Editing a nanobody against S100 beta

The target is S100 calcium binding protein, beta (neural), from Cichlidae.

Target sequence: MMTDLETSMATIIAVFQKYSEREGDKHKLKKGELKDLLHDELPDLMASVNDQAALDSLMESLDTDGDAECNFQEFMAFIATVTVCCHEFFKDEHE

Starting nanobody, numbered sequentially like the target: QVQLQESGGGLVQPGGSLRLSCAASGLISIFNIMSWYRQAPGKERELVATTLRILGLPQYADSVKGRFTISRDNAKNTVSLQMNSLKPEDTAVYYCNLRDFRYAIEYEYWGQGTQVTVSS

Co-folded model of the target and the binder:
Amino acid sequence: MMTDLETSMATIIAVFQKYSEREGDKHKLKKGELKDLLHDELPDLMASVNDQAALDSLMESLDTDGDAECNFQEFMAFIATVTVCCHEFFKDEHE
Amino acid sequence: QVQLQESGGGLVQPGGSLRLSCAASGLISIFNIMSWYRQAPGKERELVATTLRILGLPQYADSVKGRFTISRDNAKNTVSLQMNSLKPEDTAVYYCNLRDFRYAIEYEYWGQGTQVTVSS
């Protein structure tokens, strides 16, 4: 039986694969697949990114090598960054 | 190099209002927290108001709720603090703070501070 943390890690991988396997290179997210992933899996984040400049900034942060696709390493860096940022914000609330 | 430029401090009578502003220059990500802290003489620095960029969430110290409003201009990377119904106990040096997150690493920056004095 997997722990909550092990299950969470497996879920992150499964979510990435769900969108990356749609077209072309099945191990990378194309811009459209990434946009679908963000919209369907992170709706609260997307609600706060409701103008084109904010969306462009978000997409740029996910394409660190400039190939207009997002590999799993870039996706994990994004997940880590969002998680740390939110954790630090809500941590201040409990102090 | 990120720099924070504060403005808007001054002397005001009790019940008055002030608006502080802080502009961040330089390259920052959308994963950031901008905050106002204050430090009165003989006291510890305390968080006054904070806002998370990506969810648009503000939070306030209990002592300022309903009187202070934090707001952002994301196009200019500027945070403002509207301070209404000011009291003598709001007298302090107010500091702008930026915490910018890149690749899960936090980079923290502080402004120089601006004096707010509430006195008859």

All structures and changes in binding are predictions, not measurements.

1. The first mutant carries L57G. In the starting design, which is the initial incumbent, CDR2 residue L57 packs against the target's F89 and F90. With L57G, the nanobody is likely a far poorer binder than the incumbent. No reliable bound structure emerges. Glycine removes the hydrophobic side chain and loosens the backbone, and either effect could be responsible. Leucine stays.

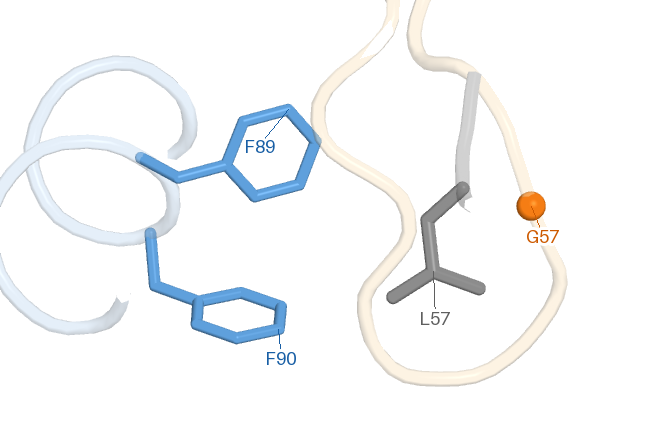
L57G overlaid on the earlier design's pose beside target F89 and F90, with the old side chain gray, the new one orange and target residues blue. Here and below, any dashes link polar atoms that lie close in one sampled model; the description keeps to bonds found in a majority of the models.

2. F101R replaces a CDR3 ring that lies against the target's V84, C85 and E88. Carrying F101R, the binder is predicted to bind much worse than the incumbent. Its placement on the target becomes uncertain. Although arginine might pair with E88, a flexible, charged side chain probably covers the nonpolar valine and cysteine poorly. The edit is dropped.

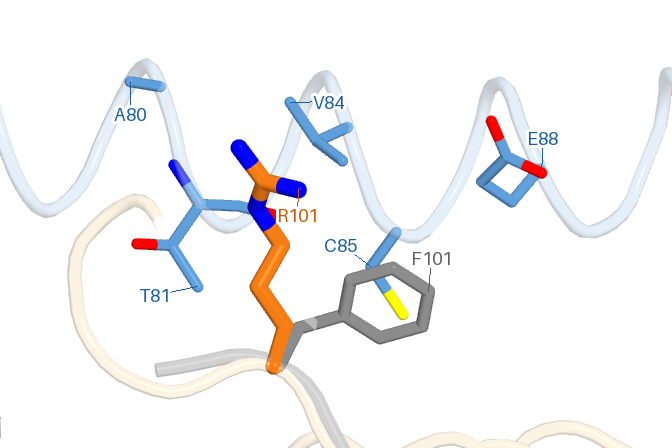
F101R overlaid on the earlier pose, near target V84, C85 and E88.

3. T50L/A104G edits two loops. Binder T50 touches the target's F89, while binder A104 rests on target A80 and hydrogen-bonds through its backbone to target T81. With this pair, affinity will probably fall steeply. The mutant has no dependable pose. Leucine may crowd F89, and glycine may slacken CDR3, but this mutant cannot separate the two. Neither edit is kept.

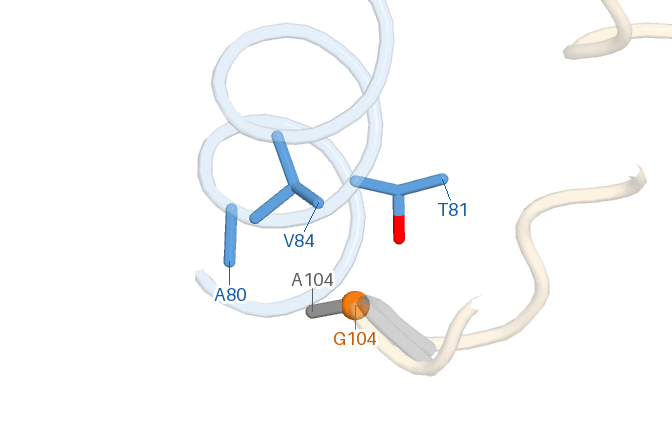
The A104G edit overlaid on the earlier pose, with target A80, T81 and V84.

4. L52N puts an amide in place of a CDR2 leucine that contacts the target's F89. The mutant is predicted to be impaired in binding relative to the incumbent. N52 still touches F89 and adds a hydrogen bond to the backbone of target C85, while binder L55 gains contacts with target C86 and F90. The new bond may not repay the cost of stripping water from a polar group in nonpolar surroundings. L52 is retained.

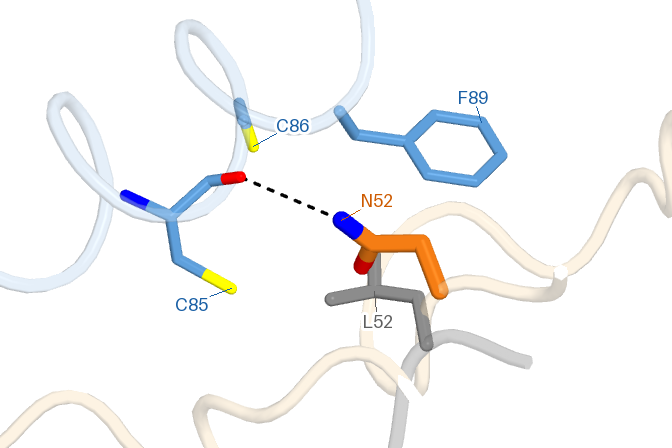
L52N with target C85, C86 and F89.

5. L57F enlarges the binder side chain that meets the target's F89 and F90. The result is likely on par with the incumbent as a binder. F57 touches the same two rings. Taken with L57G, this suggests that the position needs hydrophobic bulk but gains nothing from aromaticity. The incumbent keeps its leucine.

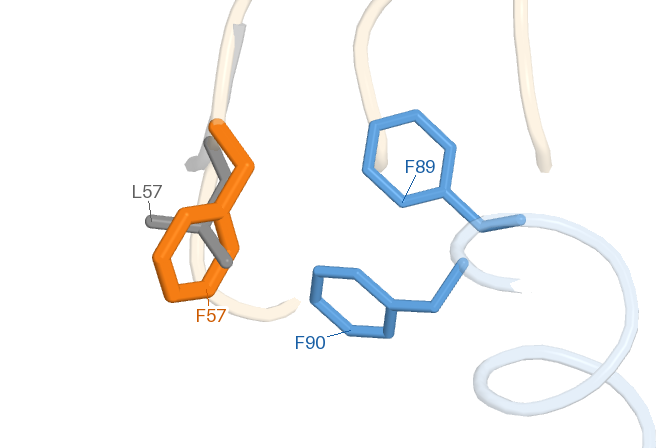
L57F beside target F89 and F90.

6. Q59M changes a CDR2 glutamine that lies against the target's F89 and E93. Carrying Q59M, the binder is expected to bind far worse than the incumbent. No trustworthy pose is found. Methionine has a similar reach but lacks the amide, which may matter where an aromatic patch borders an acidic residue. Glutamine stays.

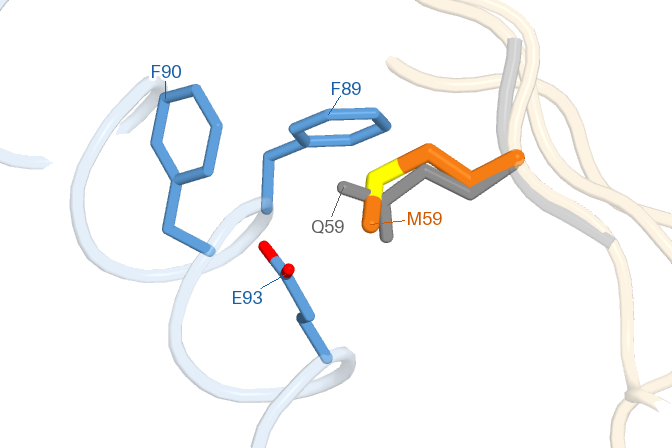
Q59M overlaid on the earlier pose, near target F89, F90 and E93.

7. I30S shrinks a CDR1 side chain that packs against the target's L58. With this edit, affinity will probably drop sharply. The mutant cannot be placed on the target with confidence. A small, polar serine presumably fails to replace the hydrophobic contact between isoleucine and leucine, and the edit is discarded.

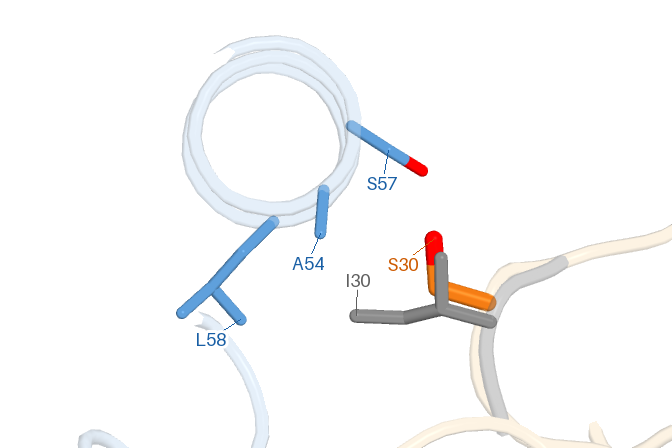
I30S overlaid on the earlier pose, with target A54, S57 and L58.

8. A104G is now made alone, removing the binder methyl group that rests on the target's A80, next to the backbone hydrogen bond to target T81. Predicted binding is impaired relative to the incumbent. G104 keeps the hydrogen bond but loses A80, and binder R53 gains a bond to the backbone of target S48. The methyl probably supplies useful packing or stiffness, so alanine stays. The loss is milder than with T50L/A104G, suggesting that T50L adds to the harm there.

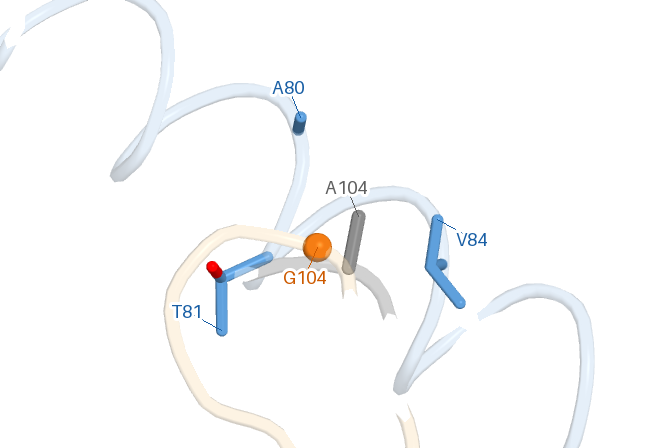
A104G with target A80, T81 and V84.

9. E106K reverses the charge of a CDR3 glutamate that sits close to the target's E88, itself negative. With E106K, the nanobody is likely a better binder than the incumbent. K106 forms a salt bridge with E88. Elsewhere, binder L47 in the framework meets target D92, and binder R53 and Q59 hydrogen-bond to the backbones of target S48 and E93, respectively. Turning repulsion into attraction is the simplest explanation. This mutant becomes the incumbent.

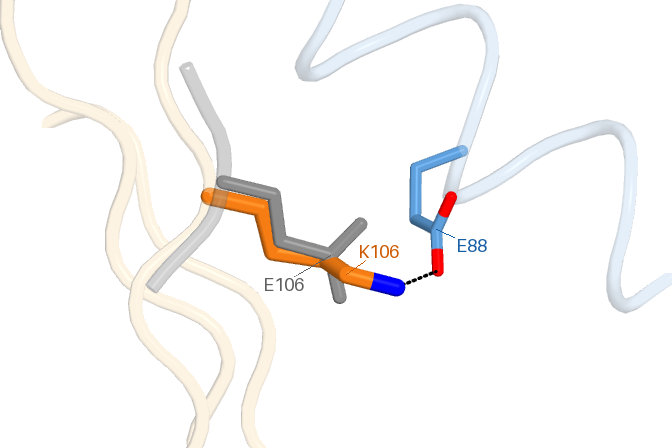
E106K and target E88.

10. I33G/T50L alters two neighbours of the target's F89. Binder I33, in CDR1, touches both that ring and target E88, while binder T50 touches only the ring. Carrying the pair, the binder is predicted to bind much worse than the incumbent. No convincing pose results. Removing one side chain and enlarging the other may spoil the fit around F89, although neither edit can be blamed individually. Both are dropped.

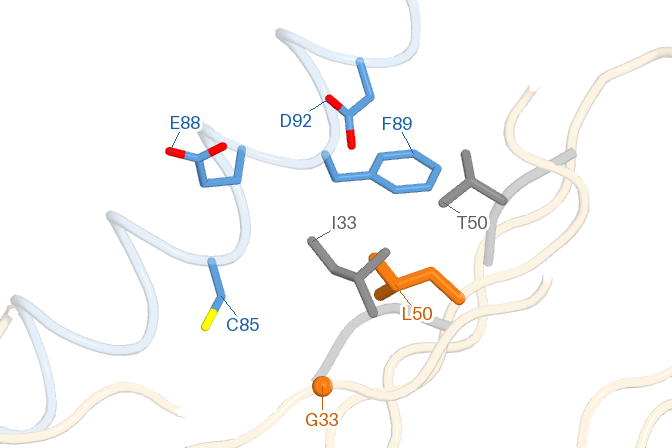
I33G/T50L near target C85, E88, F89 and D92.

11. F31G removes a CDR1 ring that nestles among the target's L58, F78, T81, V82 and C85. With F31G, affinity will probably decrease greatly. The bound arrangement is no longer well defined. The ring appears to anchor the binder in a largely hydrophobic pocket that glycine would leave empty. F31 is retained.

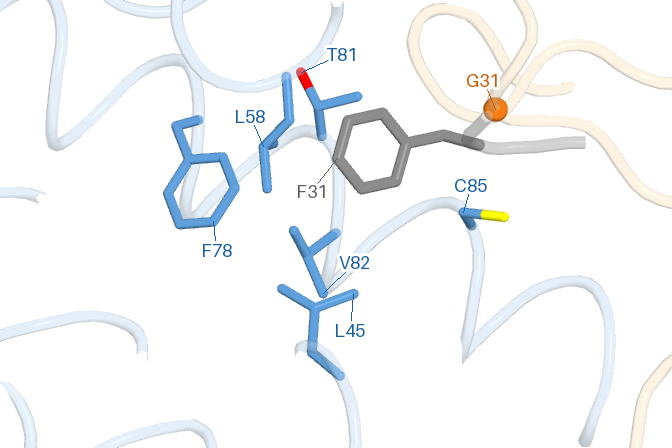
F31G overlaid on the earlier pose, among target L45, L58, F78, T81, V82 and C85.

12. F101L/Y103G trims two aromatic residues of CDR3. F101 covers the target's V84, C85 and E88, while Y103 touches target T64 and bonds through its backbone to target T81. The mutant is predicted to be severely impaired in binding relative to the incumbent. L101 keeps V84 and C85 but loses E88, and G103 only grazes T81. Binder L57 also loses target F90, and binder Q59 its bond to target E93. A smaller, more flexible loop probably grips the helix less well, though each edit's share is unknown. The incumbent stands.

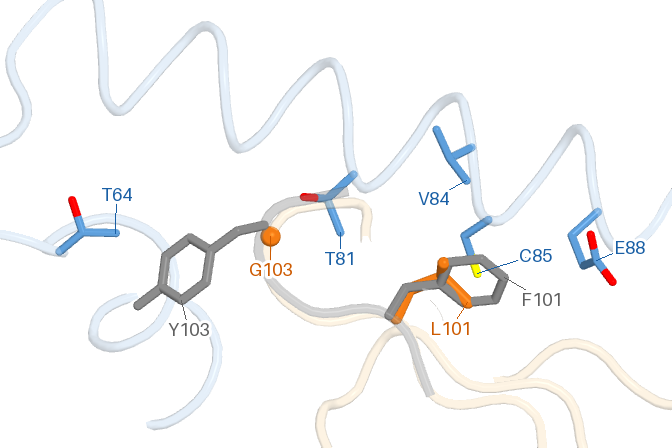
F101L/Y103G with target T64, T81, V84, C85 and E88.

13. L55F/Y103L adds a ring in CDR2 and removes one in CDR3. L55 touches the target's D44, while Y103 has its contact with target T64 and its backbone bond to target T81. This mutant is likely a better binder than the incumbent. F55 spreads over target D44, L45 and C86 and makes a backbone hydrogen bond to target S48. L103 gives up T64 but keeps the T81 bond. Binder T50 gains a hydrogen bond to target D92, while the contact of L57 with target F90 and the bond of Q59 to target E93 are lost. The wider reach of F55 is a plausible cause, but neither edit is tested alone. Both enter the new incumbent.

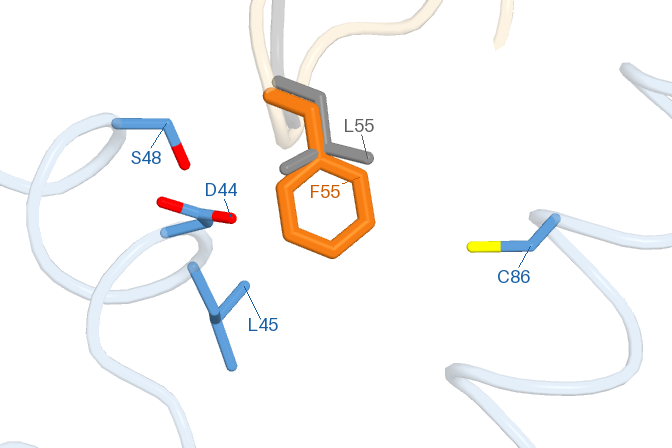
The L55F edit with target D44, L45, S48 and C86.

14. F31Y/L103E makes two binder positions more polar. F31 contacts the target's F78, T81, V82 and C85, and the backbone of L103 bonds to target T81. Carrying these edits, the binder is expected to bind far worse than the incumbent. Y31 gains a hydrogen bond to target S61 and keeps its other contacts except C85. E103 scarcely reaches T81, and binder F55 loses its bond to target S48. The hydroxyl may sit poorly in the pocket, or the glutamate may pull CDR3 away from this acidic target. Neither edit is carried forward.

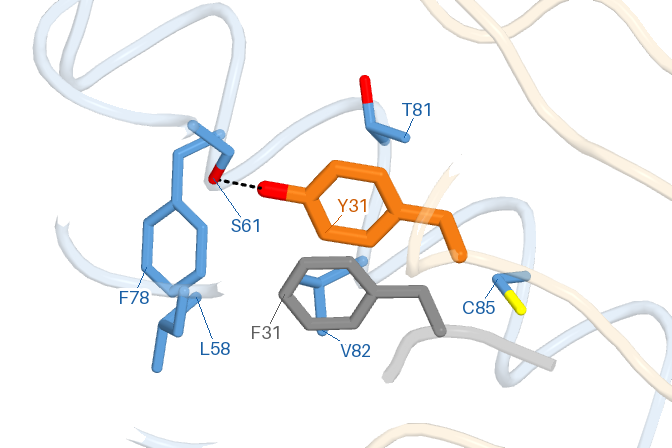
The F31Y edit among target L58, S61, F78, T81, V82 and C85.

15. R53K keeps the positive charge of a CDR2 arginine that hydrogen-bonds to the backbone of the target's S48. With R53K, affinity will probably decrease. K53 makes no stable contact with the target, and binder T50 loses its bond to target D92, although binder F31 gains target L58. Charge alone seems insufficient: the longer reach and multiple hydrogen-bond donors of arginine probably matter. R53 stays.

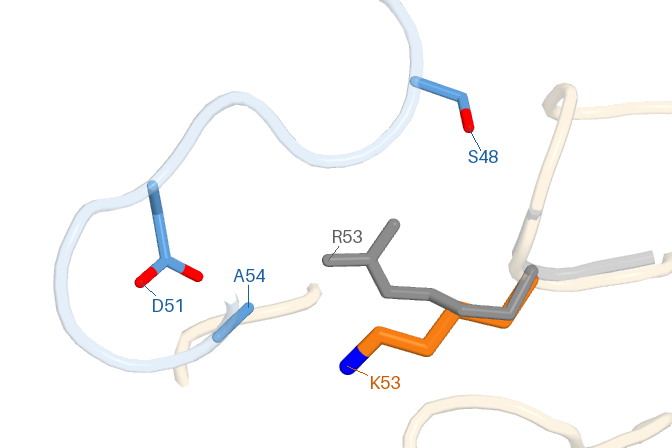
R53K near target S48, D51 and A54.

16. L52F places a ring where the binder's leucine meets the target's F89. Relative to the incumbent, predicted binding is impaired. F52 touches target C85 and F89, the backbones of binder F52 and I54 bond to target N50, and binder F31 gains target L58. However, binder R53 loses its bond to target S48, I54 leaves target L45, and F55 trades target D44 for V49. The larger ring seems to displace the CDR2 contacts. Since asparagine also fares worse, the site probably favors a medium-sized nonpolar residue, and leucine stays.

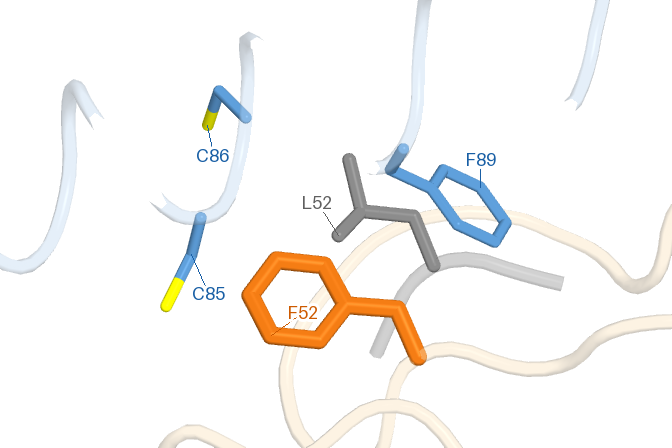
L52F with target C85, C86 and F89.

17. R99Q/L103P changes two CDR3 residues. R99 forms salt bridges with the target's E88 and D92, and L103 makes the backbone bond to target T81. The mutant is likely a much poorer binder than the incumbent. Q99 still touches E88 but forms neither bridge, and P103 makes only glancing contact with T81. Binder L47 and T50 both lose target D92, while binder L57 regains target F90. The missing charge and proline's rigid backbone, which cannot donate a hydrogen bond, are both plausible causes. The pair is rejected.

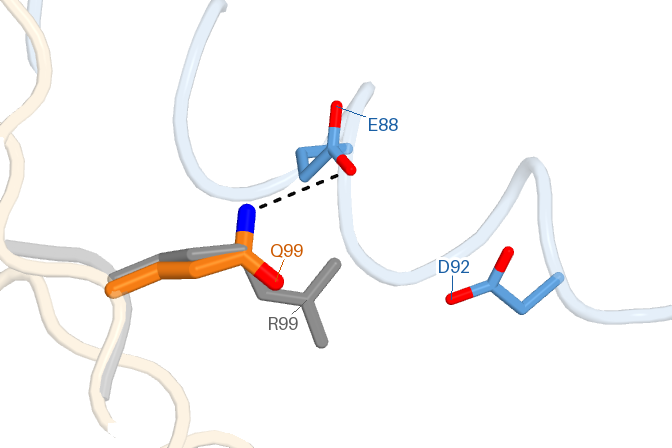
The R99Q edit with target E88 and D92.

18. P58I replaces a CDR2 proline that only brushes the target's F89. Carrying P58I, the binder is predicted to bind better than the incumbent. I58 is just as marginal a contact, while binder L52 gains target C86 and binder I54 loses target L45. These contacts do not readily explain the gain; removing proline may let the loop settle differently. The mutant becomes the incumbent.

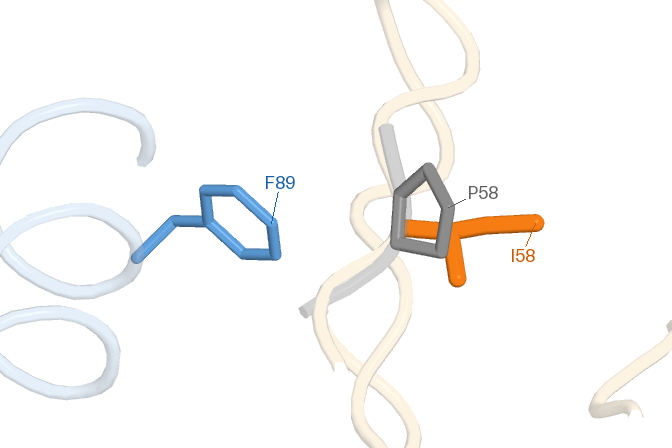
P58I near target F89.

19. K106E restores the original glutamate in place of the binder lysine that pairs with the target's E88. With this reversal, affinity will probably decrease. Two negative charges again sit close together, and binder R99 no longer packs against E88. The result mirrors E106K and supports the inference that charge pairing matters here. Lysine stays.

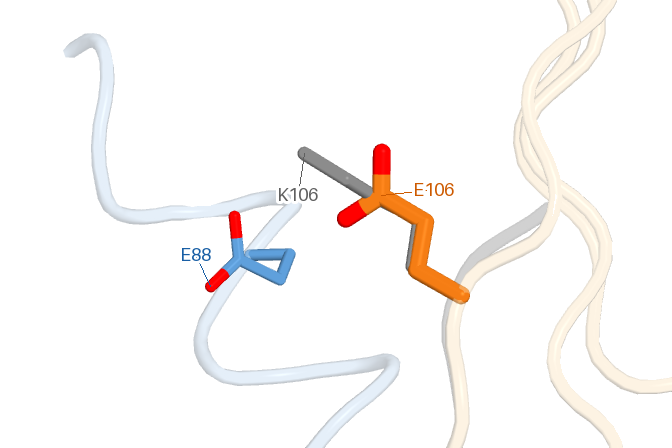
K106E and target E88.

The best design is the one from trial 18, which carries L55F/P58I/Y103L/E106K. It has a confidently modelled interface and is predicted to bind far better than the starting nanobody.

Final sequence: QVQLQESGGGLVQPGGSLRLSCAASGLISIFNIMSWYRQAPGKERELVATTLRIFGLIQYADSVKGRFTISRDNAKNTVSLQMNSLKPEDTAVYYCNLRDFRLAIKYEYWGQGTQVTVSS

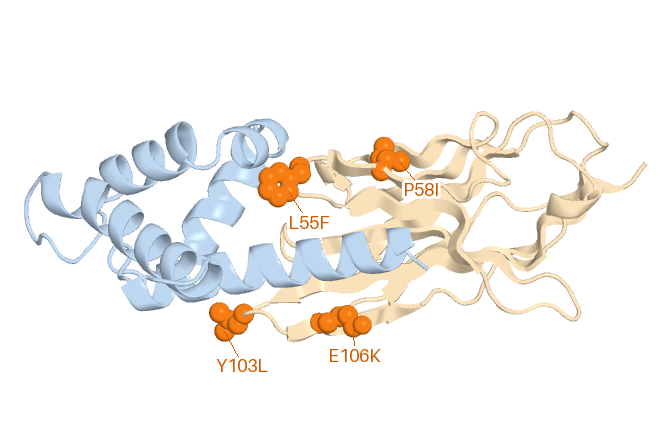
The final complex, with the target pale blue, the binder pale orange and the side chains that differ from the start as orange spheres.

The predictions favor a binder that covers the target's hydrophobic helical surface and answers its acidic edge with positive charge. Binder F31 fits among target F78, T81 and V82, with binder I30 alongside on target A54 and L58, and binder F101 covers target V84, C85 and E88. Around the target's F89, the favored binder residues are leucine at 52, leucine or phenylalanine at 57 and glutamine at 59, alongside I33 and T50. The target's E88 is best met by binder K106, together with R99, which also reaches target D92.

At the other edge, binder R53 bonds to target S48 and, in the final model, pairs with target D51, while binder F55 lies on target D44, L45 and C86. Beside target A80 and T81, alanine is preferred to glycine at binder position 104. Position 103 accepts tyrosine or leucine, and isoleucine outperforms proline at 58, probably indirectly.

The predictions argue against glycine or polar replacements at the hydrophobic anchors, extra bulk at binder position 52, and a negative charge facing target E88. They also warn against assuming that similar side chains are interchangeable, as with lysine for R53 or methionine for Q59, or that a new hydrogen bond will make up for the interactions it displaces.